Biochemist: The target is a DUF2795 domain-containing protein from unclassified Chloroflexota.

Target sequence: MPLALRQAVQEMQANASAREFLETLDYPVSKPDILANAGEASLADSVQEALTKLPDREYESPEDVAEGLKTVA

Starting nanobody sequence: QVQLVESGGGLVQAGGSLTLSCVASGRPVDLKTTGWFRQAPGKEREFVAAITSSDGTTNYADSVKGRFTISRDDAKNTVYLQMNSLKPEETAVYYCAARGIIVVYFTVASAKYWGQGTQVTVSS

This is the structural model for those sequences.
């Protein structure tokens, strides 16, 4: 498997796991609670690091968290 | 839907002990945060203790540290509150509460499921 394809598959698996994790949370949920629950999940290091950068607020949905992640580029 | 049922309340003399139980049933059955709150007459409901199911981390209100112990029996879906050295000011209705996720600071606002409450009366 070419290196570029392996990297794309790993990113897709990380994103799918991140989406599954976010769907398991009870909303609304605060940043500290997201981080505590992420520590129990088997998330890629890049996903966990991105979550640490979220704005410190309550989130209303998985889509709201995803939007928050975009704001910390 | 999750149901929480408290038991073990009653009348006890100051300095005495009681054990409260909270049995969970329904869905979801894995409540990652469970705890106890209490409400004395004319006062707001206040946090007493909480436990997480994942690592067993416990937290206590300062007023009960060293006297109260929260514990969990996963096989019975039950959370216990052992209350020792009880004081008359601890007379209150005690409520079991839970949330389906880990909650760092468990508050009345962050709790999602509530039991009916059990009366604890500590006589002087």
């Amino acid at each position: 498997m070419p290196l570029a394809l392996r990297q794309a598959v790993q990113e897709m698996q990380a994103n799918a796991s991140a989406r599954e994790f976010l769907e398991t949370l009870d909303y609304p949920v605060s940043k500290p609670d997201i981080l505590a629950n992420a520590g129990e999940a088997s998330l890629a290091d890049s996903v966990q690091e991105a979550l640490t950068k979220l704005p410190d607020r309550e989130y209303e949905s998985p889509e709201d968290v995803a939007e928050g992640l975009k704001t910390v580029a | 839907q999750v149901q929480l049922v408290e038991s073990g309340g009653g009348l006890v003399q100051a300095g005495g002990s009681l054990t409260l139980s909270c049995v969970a049933s329904g869905r979801p059955v894995d409540l990652k945060t469970t705890g106890w709150f209490r409400q004395a007459p004319g006062k707001e409901r206040e946090f007493v203790a909480a436990i997480t199911s994942s690592d067993g981390t416990t937290n206590y209100a300062d007023s009960v540290k060293g006297r109260f112990t929260i514990s969990r029996d996963d096989a019975k879906n039950t959370v216990y509150l052992q209350m020792n050295s009880l004081k008359p000011e601890e007379t209150a209705v005690y409520y079991c509460a839970a949330r389906g996720i880990i909650v760092v600071y468990f508050t009345v606002a962050s709790a999602k499921y509530w039991g009916q409450g059990t009366q604890v009366t500590v006589s002087s």

Structural biologist: All structures and effects here come from computation, with no experimental measurement.

Biochemist: The first step is D55S/K112R, numbering the nanobody sequentially along its chain. What does it do?

Structural biologist: The binder's D55, in CDR2, has no consistent contact, while K112, in CDR3, rests against the target's D26 and forms a salt bridge. The pair is predicted to be beneficial and becomes the running best. R112 keeps the bridge, and the binder's R99 now also leans on D26. Arginine's broad charged group may suit that carboxylate, but neither mutation is tested alone.

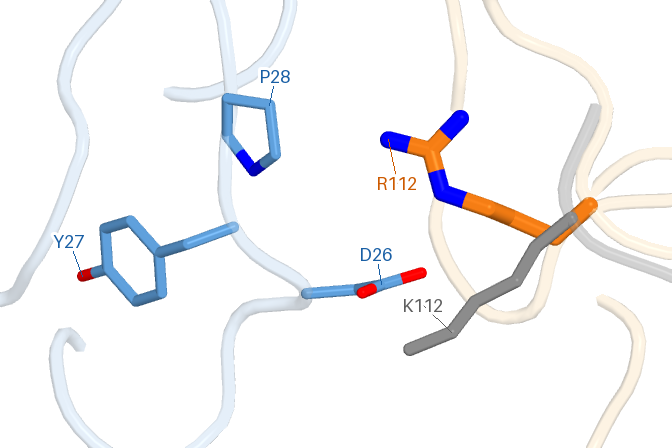
K112R near the target's D26, Y27 and P28, with the old side chain gray, the new one orange and target residues blue. These views use one predicted model apiece and draw its polar contacts as dashes; a bond that most other predictions lack is treated as absent in the text.

Biochemist: What about I101D/I102S, in CDR3?

Structural biologist: I101 nestles against the target's L25, D26 and V29. I102 lies against A36, N37 and E40, and its backbone hydrogen-bonds to N37. Replacing both is predicted to be strongly deleterious, and the binder cannot be placed reliably. Small polar residues probably give up hydrophobic burial, and aspartate could also repel D26.

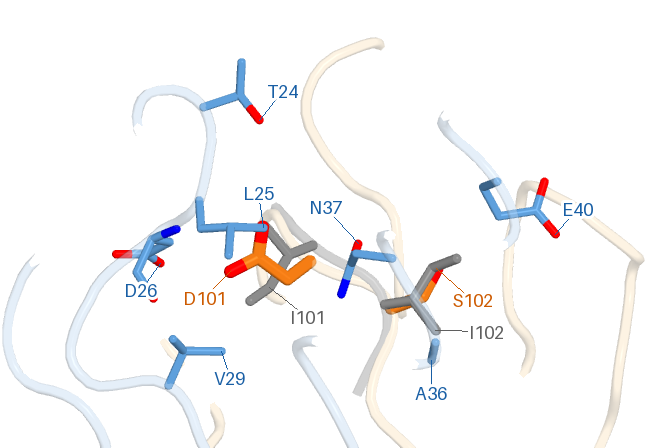
I101D/I102S laid onto the earlier pose, with target residues including L25, D26, V29, A36 and N37.

Biochemist: And I101T/R112I?

Structural biologist: These replace the isoleucine against the target's L25, D26 and V29 and the arginine paired with D26. The prediction is severely deleterious, with no trustworthy binding arrangement. Threonine is smaller and more polar, and isoleucine cannot form a salt bridge, so either could be responsible.

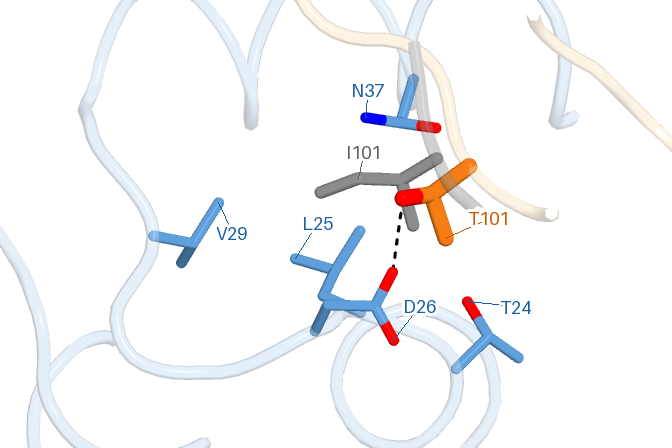
I101T beside the target's T24, L25, D26, V29 and N37.

Biochemist: How does I102F fare by itself?

Structural biologist: I102 covers the target's helical residues A36, N37 and E40. Phenylalanine there is predicted to be highly deleterious. It keeps the backbone hydrogen bond to N37 and still meets N37 and E40, but loses A36. Hydrophobicity alone seems insufficient: a flat ring probably fits this surface less well than a branched chain.

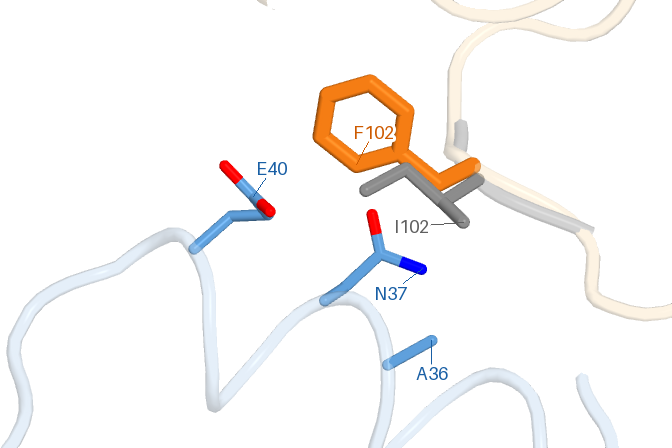
I102F with the target's A36, N37 and E40.

Biochemist: Then take I101K/I102F.

Structural biologist: The original isoleucines span the target's L25–V29 loop and the helix bearing N37. This combination is predicted to be very deleterious and leaves the binder's position uncertain. Lysine may sit poorly beside L25 and V29, but I102F is already costly alone, so I cannot judge lysine's share.

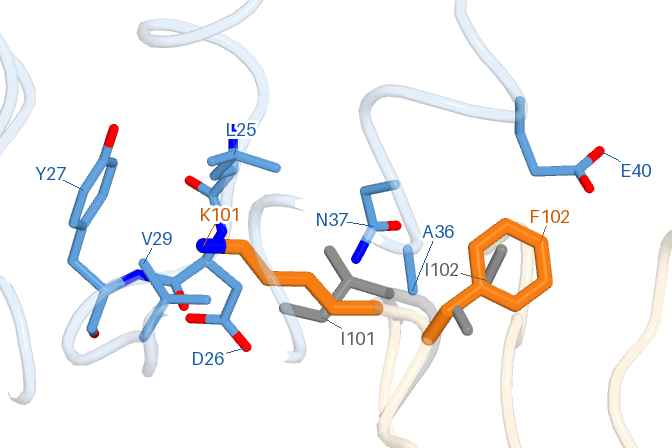
I101K/I102F laid onto the earlier pose, near target residues including L25, D26, V29, N37 and E40.

Biochemist: What happens with I102R/V103A?

Structural biologist: I102 meets the target's A36, N37 and E40, and its CDR3 neighbor V103 rests on D33. A large deleterious effect is predicted, and no dependable arrangement emerges. Although arginine could in principle pair with E40, the step swaps a compact side chain for a long flexible one and trims its neighbor, plausibly spoiling the fit along the helix.

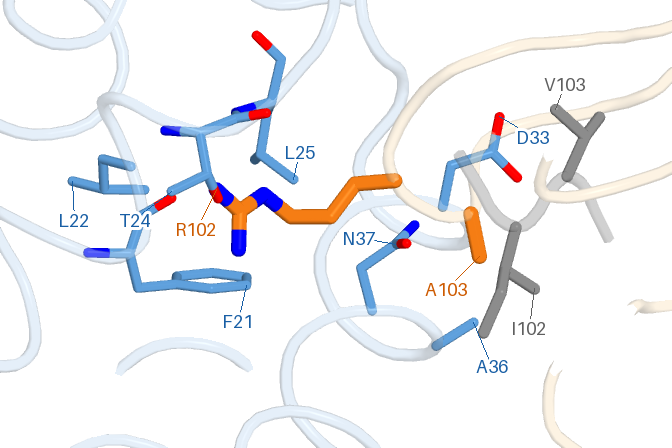
I102R/V103A laid onto the earlier pose, with target residues including L25, D33, A36 and N37.

Biochemist: Over in CDR2, what does S54T do?

Structural biologist: S54 hydrogen-bonds to the target's E40. The mutation is predicted to be neutral, so the running best stands. Threonine rests against E40 without that bond, and the added packing may offset the loss.

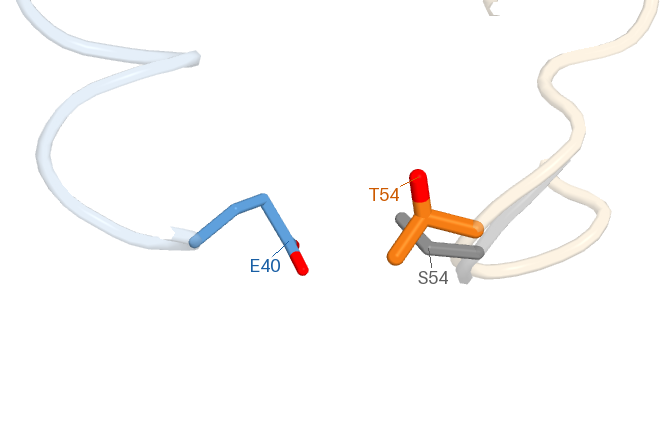
S54T beside the target's E40.

Biochemist: Back in CDR3, how about I101V/V103I?

Structural biologist: I101 touches the target's L25, D26 and V29, and V103 touches D33. Together the swaps are predicted to be neutral and are not kept. V101 holds L25 and D26 but no longer reaches V29, I103 stays on D33, and the binder's S54 gains packing against E40. Both residues remain hydrophobic and branched near the backbone, which probably preserves the fit.

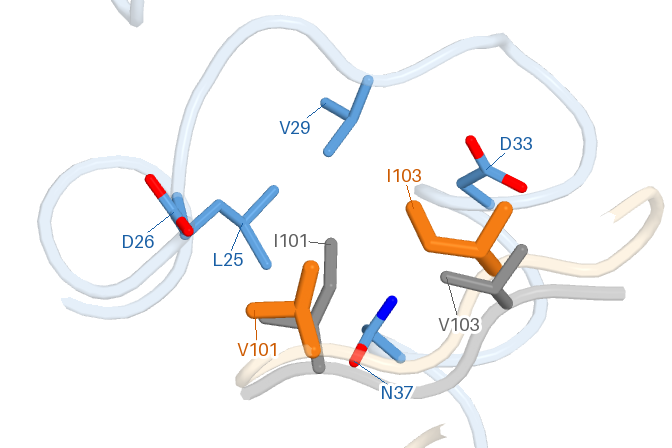
I101V/V103I with the target's L25, D26, V29, D33 and N37.

Biochemist: And I101L/V104Y?

Structural biologist: I101 sits against the target's L25–V29 loop. V104, also in CDR3, contacts P32 and makes a backbone hydrogen bond to D33. This step is predicted to be sharply deleterious, with no credible placement of the binder. Leucine branches differently and tyrosine is much bulkier than valine, so either might disturb the packing.

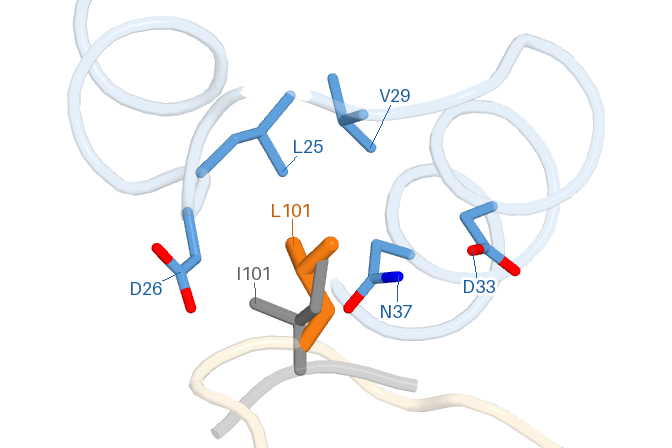
I101L near the target's L25, D26, V29, D33 and N37.

Biochemist: Further along CDR3, what about V108P/A109S?

Structural biologist: Neither original residue engages the target consistently. The predicted effect is neutral, and the running best is unchanged. The replacements stay off the interface too, and the loop apparently accommodates proline's restricted backbone here.

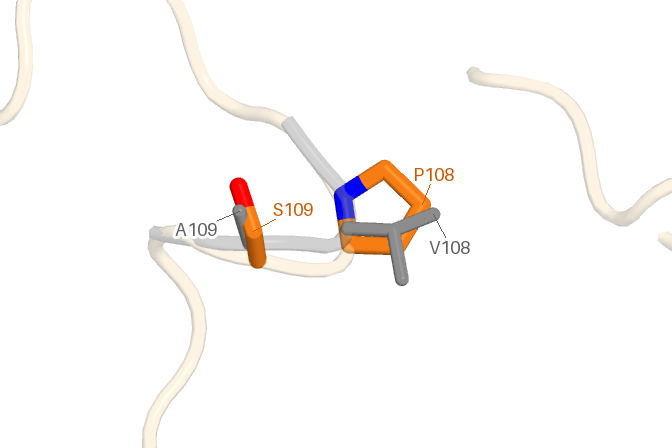
V108P/A109S, with no target residue near enough to draw.

Biochemist: What comes of R99Y/I101V?

Structural biologist: R99, in CDR3, leans on the target's D26, forms a salt bridge with it, and hydrogen-bonds to the backbones of D26 and P28. I101 covers L25, D26 and V29. The pair is predicted to be heavily deleterious, and the complex cannot be modelled with confidence. Since I101V was tolerated alongside V103I, I suspect R99Y, though it is not isolated. Tyrosine has neither arginine's charge nor its array of hydrogen-bond donors.

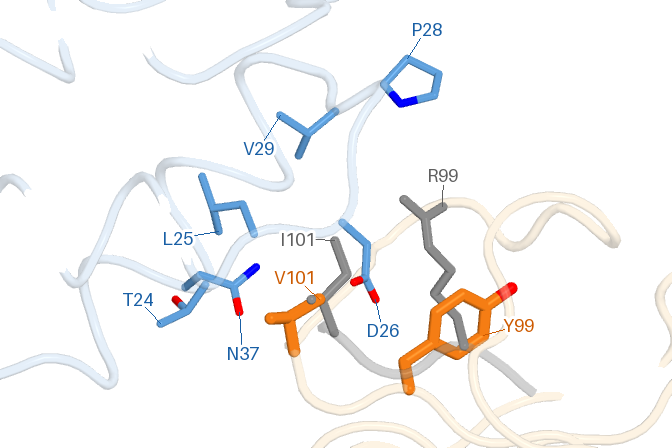
R99Y/I101V among target residues including L25, D26, P28 and V29.

Biochemist: Between those positions, what does G100S do?

Structural biologist: G100 makes no lasting contact with the target. Serine is predicted to be beneficial, and this becomes the running best. It only grazes D26, but the binder's K32 gains a salt bridge with the target's E40, and S54 gains packing there. Replacing a flexible glycine may steady CDR3 and adjust how the whole binder sits.

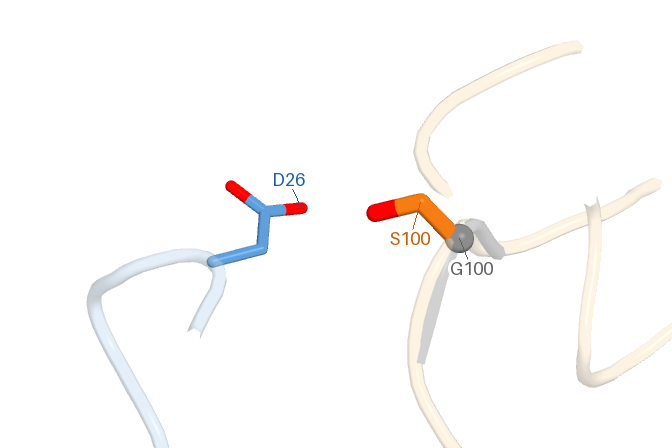
G100S next to the target's D26.

Biochemist: How does T52I/Y105N turn out?

Structural biologist: T52, in CDR2, has no regular contact, and Y105, in CDR3, just brushes the target's D33. The prediction is beneficial, so both mutations join the running best. I52 remains off the target, N105 still only brushes D33, and the binder's S54 loses its packing against E40. The contacts do not explain the gain, and neither mutation can be credited separately.

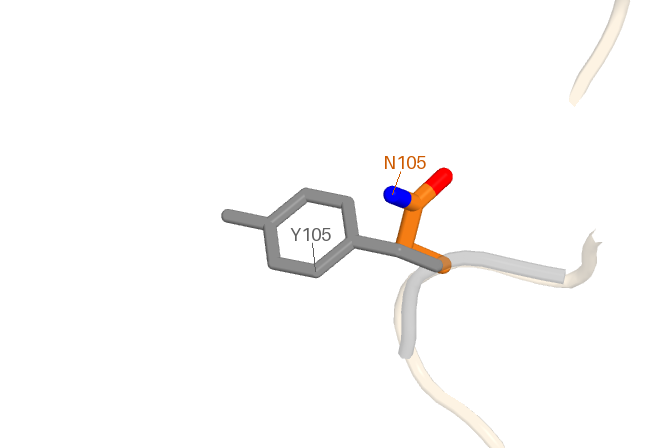
Y105N, with no target residue close enough to be shown.

Biochemist: What about R112L?

Structural biologist: R112 supplies a salt bridge to the target's D26. Leucine is predicted to be strongly deleterious. It touches D26 but cannot pair with its charge, and the binder's R99 stops packing there, although S100 gains a hydrogen bond to D26. This single mutation suggests that positive charge at 112 matters, which fits the earlier I101T/R112I result.

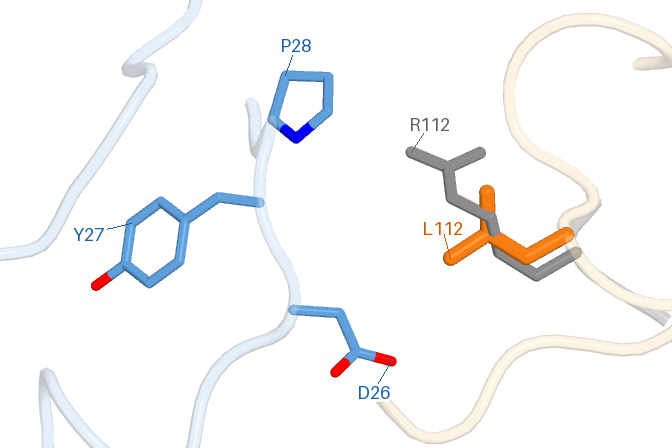
R112L with the target's D26, Y27 and P28.

Biochemist: And S100N/I101L?

Structural biologist: S100 skims the target's D26, while I101 lies against L25, D26 and V29. These mutations are predicted to be deleterious, and the running best stays. N100 still only skims D26. L101 keeps L25 and V29 but trades D26 for N37. Leucine's different branching may shift the packing unfavorably, though the larger residue at 100 could contribute.

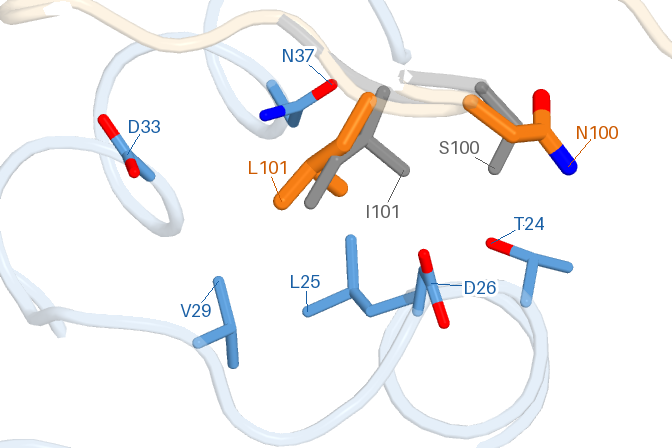
S100N/I101L near target residues including L25, D26, V29 and N37.

Biochemist: What does V29F/V104R do? Here I mean the binder's own V29, in CDR1.

Structural biologist: That valine has no stable target contact, whereas V104 rests on the target's P32 and hydrogen-bonds to D33 through its backbone. The step is predicted to be markedly deleterious. F29 stays off the target, and R104 keeps the backbone bond but moves from P32 to A36. Losing the compact contact with proline is a plausible cause, although F29 might disturb the binder itself.

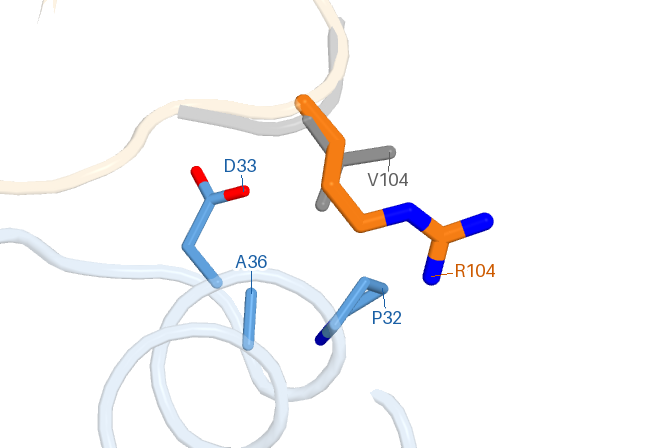
V104R with the target's P32, D33 and A36.

Biochemist: And S54T, now on the updated running best?

Structural biologist: S54 still hydrogen-bonds to the target's E40. Threonine is again predicted to be neutral and is not kept. This time it both retains the bond and packs against E40, so its extra methyl group seems to add little.

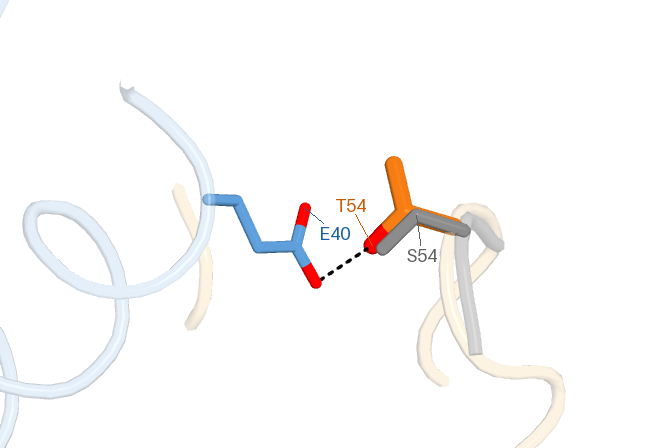
S54T alongside the target's E40.

Biochemist: Which design is best overall?

Structural biologist: The one carrying T52I/D55S/G100S/Y105N/K112R. It is predicted to be far better than the start, with a confidently modelled interface.

Final sequence: QVQLVESGGGLVQAGGSLTLSCVASGRPVDLKTTGWFRQAPGKEREFVAAIISSSGTTNYADSVKGRFTISRDDAKNTVYLQMNSLKPEETAVYYCAARSIIVVNFTVASARYWGQGTQVTVSS

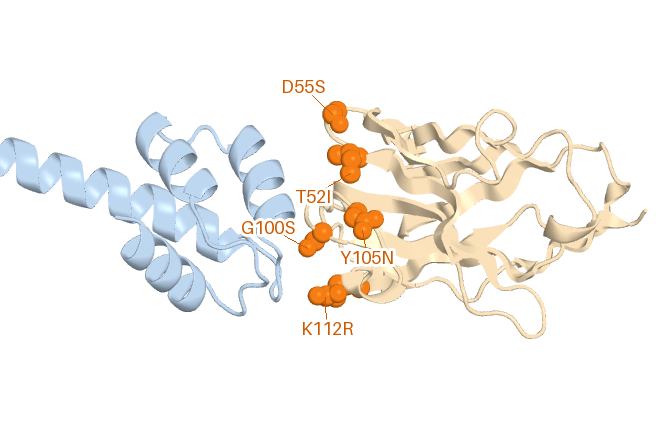
The whole final complex, with the target pale blue, the binder pale orange and side chains that differ from the start as orange spheres.

Biochemist: So what does this target want from a binder?

Structural biologist: The predictions favor a CDR3 that combines positive charge with compact hydrophobic packing. Arginines at binder positions 99 and 112 pair with the target's D26, and R99 also hydrogen-bonds to the backbone of that loop. Branched aliphatic residues carry the rest: I101 against the target's L25, D26 and V29, I102 against A36, N37 and E40, V103 against D33, and V104 against P32. The backbones of 102 and 104 add hydrogen bonds to N37 and D33.

At the edges, the predictions favor serine over glycine at binder position 100, and accept either serine or threonine at 54, facing the target's E40. They argue against removing the charge at 112 or putting phenylalanine at 102. On the weaker evidence of paired mutations, they also discourage losing R99 or introducing polar, charged or bulky residues across 101–104, where only the conservative I101V/V103I swap is tolerated.